Engineer: The target is the carrier domain of the highly reducing polyketide synthase sorA from Penicillium rubens: DAVRVVGTAIAEMLAEMFLVPIEDVDLGQSPSQQGVDSLVAVEVRNMLFSQAGAEVSIFNIMQSPSLTQLAIDVVDRS

The starting design is a 74-residue minibinder: SPPIVDKVTGKLADVKEPGRTAAEIKEIRKGLEKYIFQAIKDNPDIDEKEAEKFYSVLLDVQAYINRVKAAEAQ

In silico complex, binder last:
Amino acid sequence: DAVRVVGTAIAEMLAEMFLVPIEDVDLGQSPSQQGVDSLVAVEVRNMLFSQAGAEVSIFNIMQSPSLTQLAIDVVDRS
Amino acid sequence: SPPIVDKVTGKLADVKEPGRTAAEIKEIRKGLEKYIFQAIKDNPDIDEKEAEKFYSVLLDVQAYINRVKAAEAQ
């Protein structure tokens, strides 16, 4: 479904940025727990806008309770 | 998004521009700090918890400056 597609895209981006296998990215954990600070959040925001048309702020990204919830929010806003 | 969030986001993108030196990023941080403190002062709707989000951006930028400075020294 759309949430799974978006969640996978976010996880792939983080894995690439952090140079870790995608298996190390936990969709059930928050972005901030997994190393997303405001500088990383800018890049995530830009990707979400360019690829999904979703307008999410860097604070929405950093403070989301999980990557799954972030994906839900993105789908709701795309 | 609120104007303060848009301005902060734009400055963070500026910080991340490829090729910026630590000195350039430090100047951007100084301007961002002035902007954040003034914007919070001017906006009574920003409570302490919301303000802390903007202060944490400054800490993130400082950590990034330190990493860039270390890379320049290599």

How does it sit?

Analyst: On binder helix 1, V5 meets target F59, T9 meets R45, L12 covers S38, L39 and V42, V15 touches L39, and K16 lies against L39 and E43. On binder helix 3, K53, F54 and V57 gather around target F59, with K53 also touching and hydrogen-bonding to Q63. Binder D60 hydrogen-bonds to target S38 and its backbone, close to the like-charged D37. All structures and binding effects here are computed estimates, untested by experiment.

Engineer: What do E50Y and K53F do on helix 3?

Analyst: The variant ranks far worse. Binder E50 has no stable contact to lose, but phenylalanine cannot make K53's hydrogen bond to target Q63. No reliable placement emerges to show what the rings do instead, and neither mutation is kept.

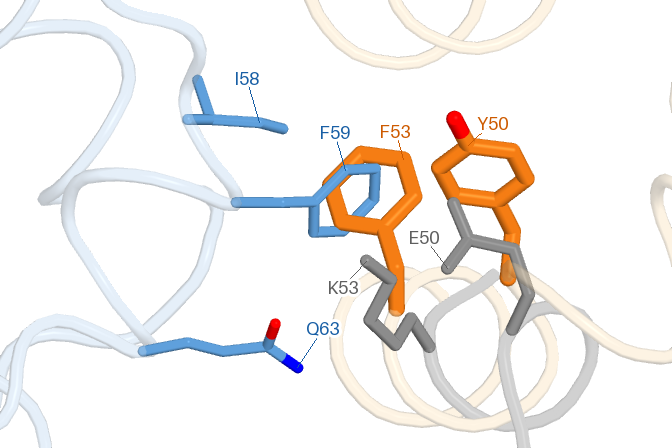
K53F and E50Y overlaid on the earlier pose near target I58, F59 and Q63, with old side chains gray, new ones orange and target residues blue. In every panel, a dashed line is a polar contact in that particular model; only those that persist from model to model count as bonds in the text.

Engineer: And E50Y and K53F with K16L on helix 1?

Analyst: The modelled interface improves greatly, and this becomes the working design. Binder L16 lies against target L39 and V42, where lysine met L39 and E43. Y50 reaches target F59, while F53 gives up Q63 and covers I58, F59 and M62. Binder T9 gains I58 and K49 gains F59, as V15, F54 and V57 lose their packing. Only K16L separates this from the previous step, so leucine makes the difference alongside these rings, probably by anchoring helix 1 on a nonpolar patch.

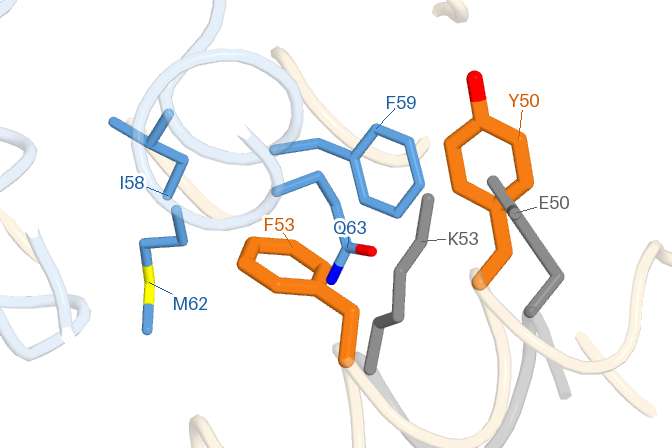
K53F and E50Y with target I58, F59, M62 and Q63.

Engineer: What about Y50A with F53K?

Analyst: That ranks worse than the working design. Binder A50 no longer reaches target F59, and K53 keeps F59 but not I58 or M62. The T9 contact with I58 and the K49 contact with F59 also go. Binder F54 and V57 return to F59 and L16 touches E43, apparently without compensating. With L16 present, the rings seem useful as a pair, though their shares are unresolved.

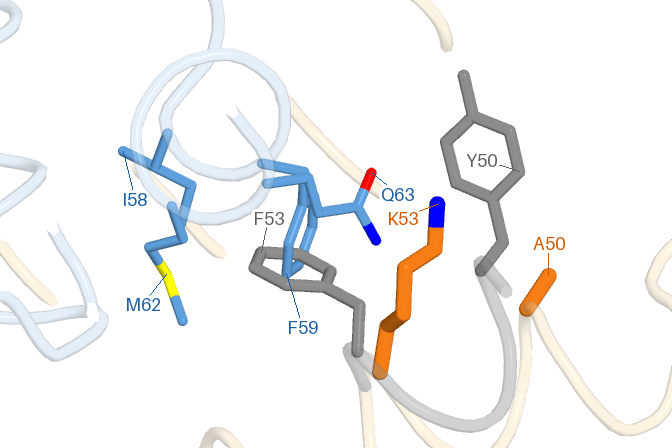
F53K and Y50A beside target I58, F59, M62 and Q63.

Engineer: How do L16A, Y35F and V57A fare?

Analyst: They are expected to hurt badly. Alanine at binder 16 loses target L39 and V42. Position 35, on helix 2, stays off the interface, and 57, on helix 3, only grazes target S38 either way. Binder V15 gains L39 and D60 settles against S38, but the lost leucine packing likely matters more.

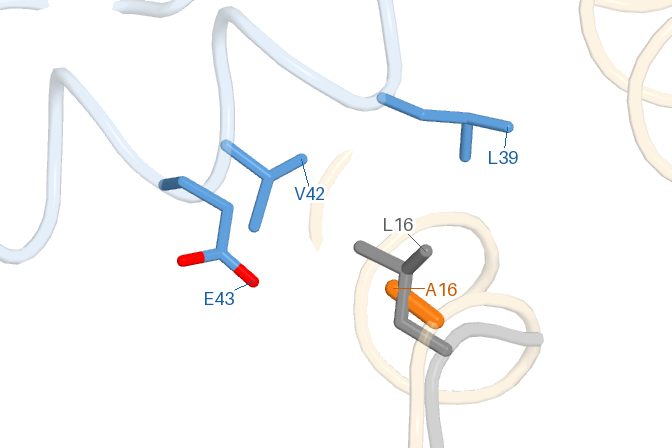
L16A with target L39, V42 and E43.

Engineer: Take K49L, F53P and D60H, all on helix 3.

Analyst: The modelled interface deteriorates sharply, with no dependable pose. In the working design, binder K49 and F53 flank target F59, and D60 hydrogen-bonds to S38. Proline removes a ring and tends to break helices, while histidine replaces the carboxylate. Either could explain the result.

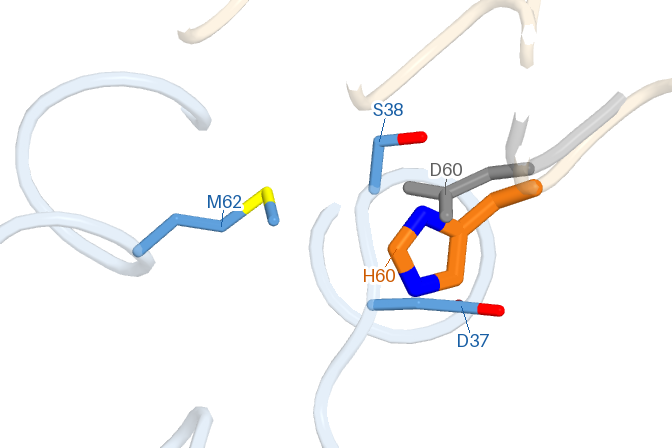
D60H superimposed on the earlier pose, near target D37, S38 and M62.

Engineer: What happens with T9W, L12G and Y64F?

Analyst: This ranks far worse, and its placement is uncertain. Tryptophan may crowd the space binder T9 occupies by target R45 and I58. Glycine removes L12's cover over S38, L39 and V42 and may loosen helix 1. Binder Y64, on helix 3 against target L39, loses only its hydroxyl.

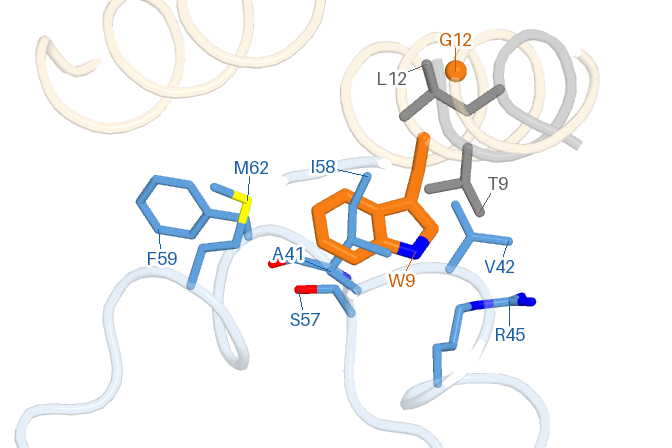
T9W and L12G overlaid on the earlier pose, with target residues including V42, R45 and I58.

Engineer: And V5T, L12A and D60Y?

Analyst: They are expected to hurt considerably. The binder has no convincing position, so I can only reason from the old contacts. Threonine adds polarity beside target F59, alanine shrinks the side chain facing L39 and V42, and tyrosine puts a bulky ring where aspartate bonds to S38.

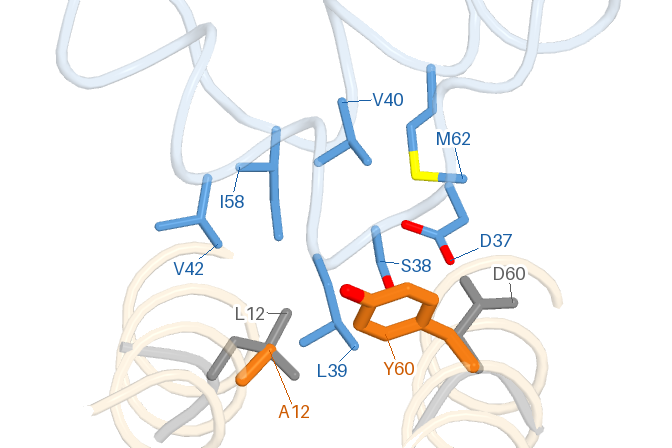
D60Y and L12A on the earlier pose, with target residues including D37, S38, L39 and V42.

Engineer: How does the design take V5N, T9M and V57T?

Analyst: It ranks far worse and adopts a different pose. Binder position 5 loses target F59, position 9 loses R45 and I58, and position 57 loses its faint touch on S38. Making both valines polar and lengthening the threonine may each disturb the fit, but their effects cannot be separated.

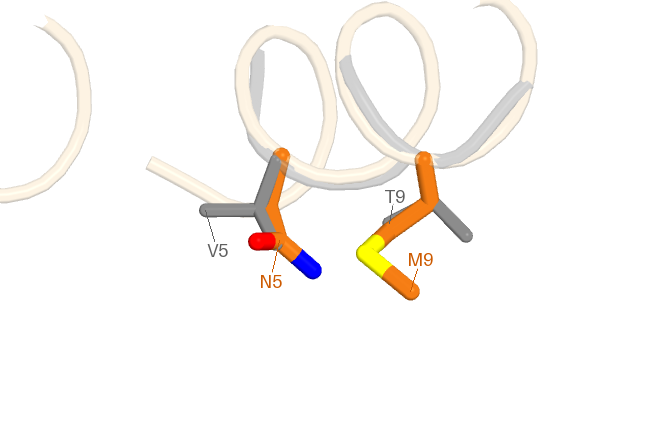
T9M and V5N, with the old binder laid onto the new pose and no target residue near enough to draw.

Engineer: What about T9F with D60K?

Analyst: The modelled interface deteriorates greatly, leaving no trustworthy arrangement. Lysine at binder 60 might seem suited to target D37, but it cannot accept hydrogen bonds from S38 as aspartate can. Phenylalanine at 9 may also be too large beside target R45 and I58, so this is no clean test of charge reversal.

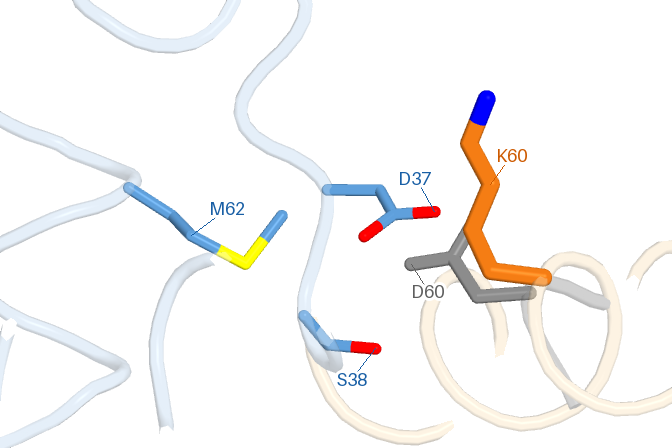
D60K overlaid on the earlier pose near target D37, S38 and M62.

Engineer: Consider V15A and L16Q on helix 1.

Analyst: The pair ranks far worse, without a settled pose. Binder V15 only brushes target L39, whereas L16 rests on both L39 and V42. I suspect the glutamine, whose polar amide is a poor match for those hydrocarbon side chains.

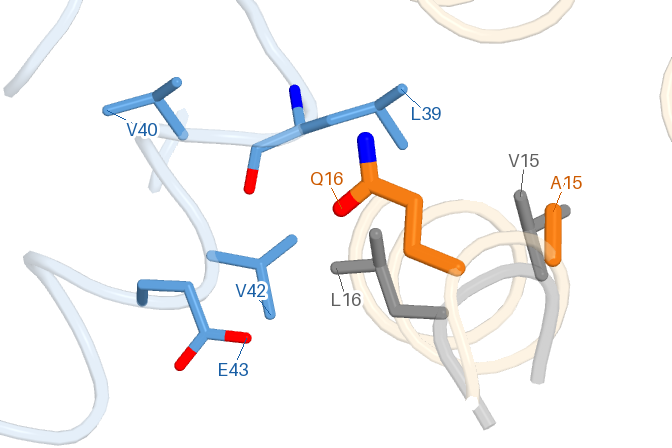
L16Q and V15A on the earlier pose, beside target L39, V40, V42 and E43.

Engineer: And L16Q paired with L12V?

Analyst: A large loss in binding is predicted, and the placement is again unreliable. Both binder leucines cover target L39 and V42. Valine is nonpolar but shorter and less suited to a helix. Since L16Q accompanies it, its own cost is unknown.

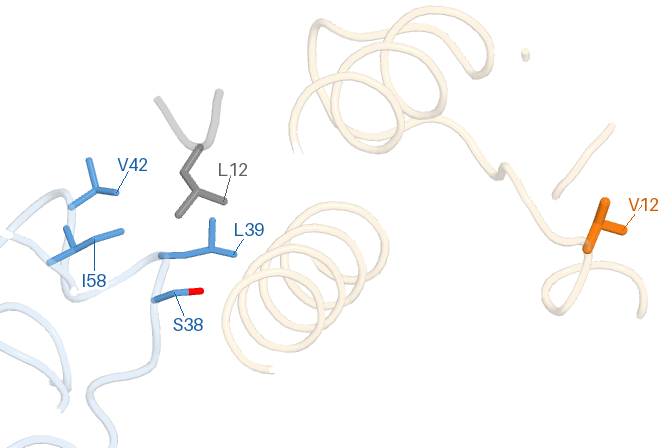
L12V superimposed on the earlier pose, with target S38, L39, V42 and I58.

Engineer: What do V5A, L12A and Y64F give?

Analyst: They rank far worse. Binder A5 loses target F59, A12 merely skims L39 and V42, and T9 loses R45. F64 keeps the tyrosine's contact with target L39. That points toward the shortened helix 1 side chains, which seem unable to fill the interface.

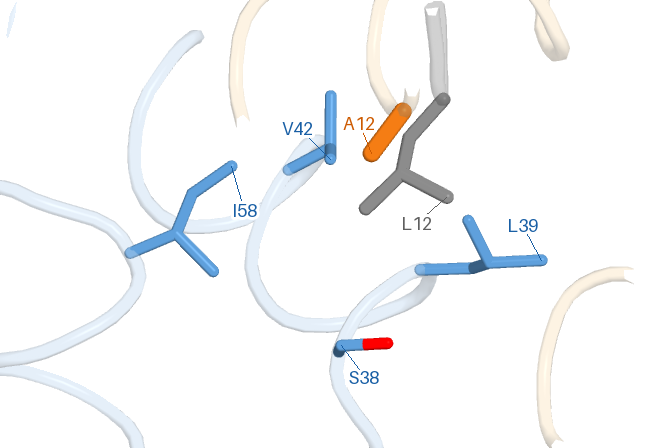
L12A with target S38, L39, V42 and I58.

Engineer: How about K49R, F53K and Y64R?

Analyst: The modelled interface deteriorates severely, and no clear pose remains. Binder position 49, beside target F59, stays positive. The other mutations put charges where rings meet target I58, F59, M62 and L39, which plausibly suits these nonpolar surfaces poorly.

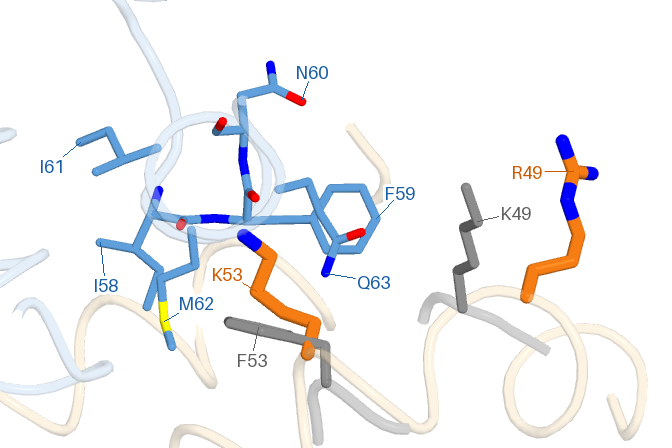
F53K and K49R overlaid on the earlier pose, with target residues including I58, F59 and M62.

Engineer: What of L16K, E48Q and K49V?

Analyst: They are expected to hurt greatly, with the binder's position unresolved. Binder E48, on helix 3, has no lasting target contact, and valine shortens the side chain beside target F59. Lysine replaces the leucine on target L39 and V42. This echoes the first step, which also has K16 with both rings, though the extra mutations cloud the comparison.

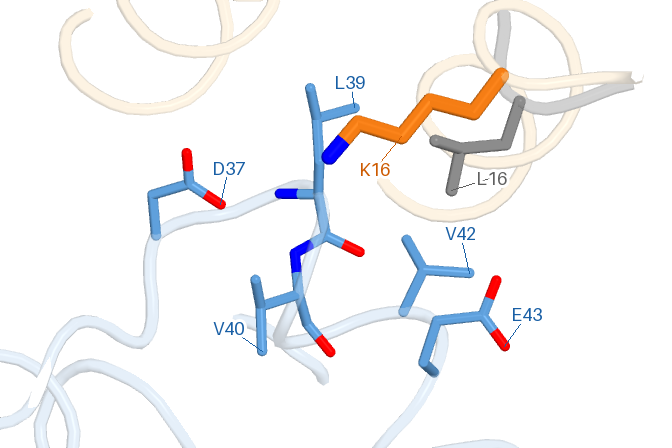
L16K on the earlier pose, near target D37, L39, V40, V42 and E43.

Engineer: And K49V with F53Y?

Analyst: That ranks far worse and yields no credible placement. Tyrosine adds a hydroxyl to the binder ring facing target I58, F59 and M62, where it may lack a partner. Valine, branched close to the backbone, may suit helix 3 poorly. Either could be responsible.

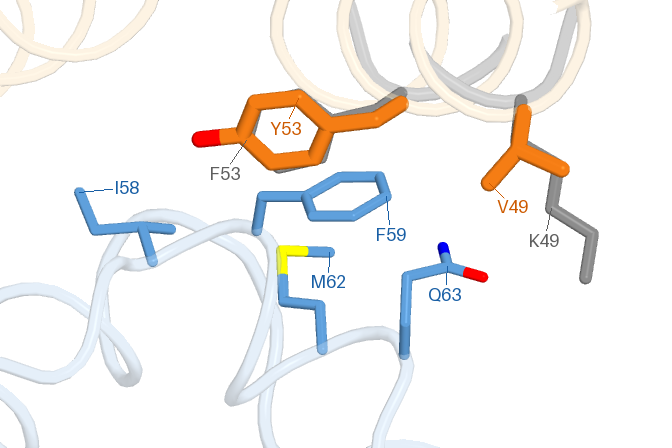
F53Y and K49V with target I58, F59, M62 and Q63.

Engineer: What about K49A with F54Y?

Analyst: The pair ranks better and becomes the working design. Binder A49 still touches target F59, as lysine did, and position 54, also on helix 3, has no steady target contact before or after. The contacts do not explain the gain. Alanine may favor the helix and avoid a charge near F59, but neither mutation is tested alone.

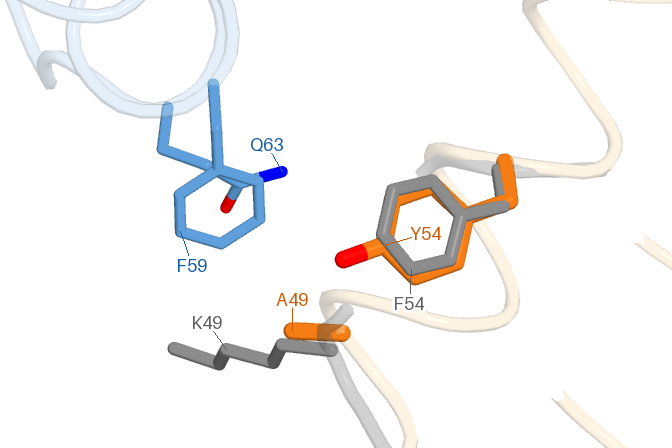
K49A and F54Y near target F59 and Q63.

Engineer: How do D60E and Y64R fare?

Analyst: The modelled interface deteriorates markedly, with no secure pose. Glutamate keeps binder 60's charge, but its extra length may misplace the hydrogen bonds to target S38. Arginine also replaces the ring against target L39, so the aspartate's importance is not isolated.

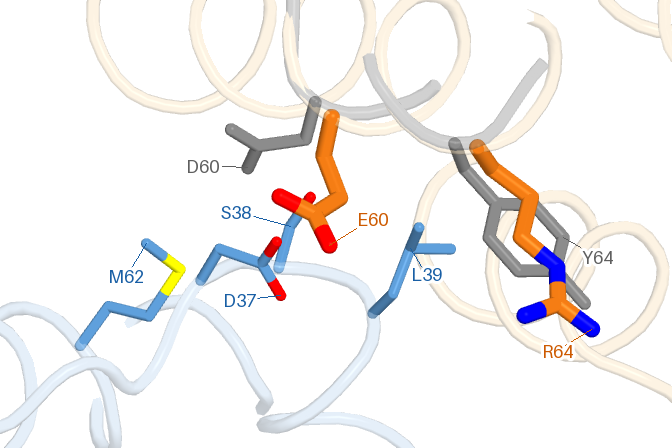
D60E and Y64R overlaid on the earlier pose, with target D37, S38, L39 and M62.

Engineer: And S1P with V57I?

Analyst: They rank far worse. Binder position 1, in the terminal loop, loses a marginal touch on target S57, while isoleucine at 57 just grazes target S38, as valine does. Such small contact changes leave the large drop unexplained.

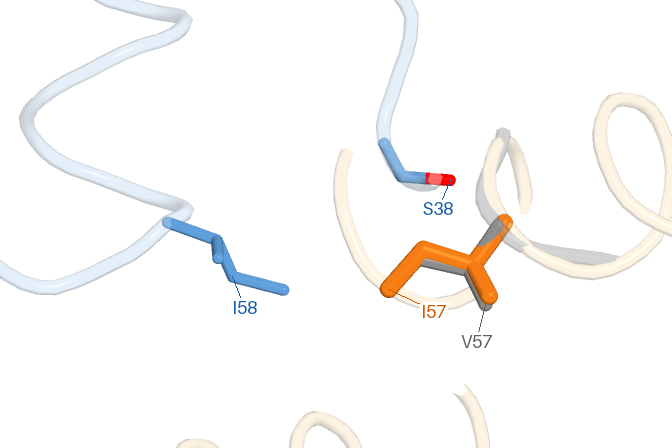
V57I beside target S38 and I58.

Engineer: Which design comes out best overall?

Analyst: The one carrying K16L, K49A, E50Y, K53F and F54Y, which ranks far better than the start and has a confidently predicted interface: SPPIVDKVTGKLADVLEPGRTAAEIKEIRKGLEKYIFQAIKDNPDIDEAYAEFYYSVLLDVQAYINRVKAAEAQ

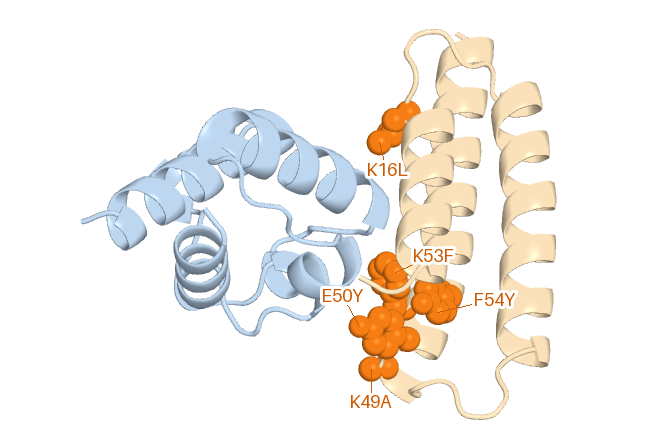
The final complex, with the target pale blue, the binder pale orange and side chains that differ from the start as orange spheres.

Engineer: What does this target want from a binder?

Analyst: The predictions favor nonpolar cover on two helical patches. Target L39 and V42 take leucines at binder 12 and 16, with L16 also touching E43 and Y64 adding a ring against L39. Target I58, F59 and M62 take phenylalanine at binder 53, with Y50 and a small A49 also meeting F59. The rings at 50 and 53 are favored together with L16, not with K16. Modest-sized T9 spans target R45 and I58, and D60 hydrogen-bonds to target S38 despite the nearby D37.

The predictions argue against shrinking the leucines, putting polar or charged groups at binder 16 or 53, placing arginine at 64, enlarging 9 or replacing D60. Those cautions come from combined mutations, so each is less certain than the overall pattern.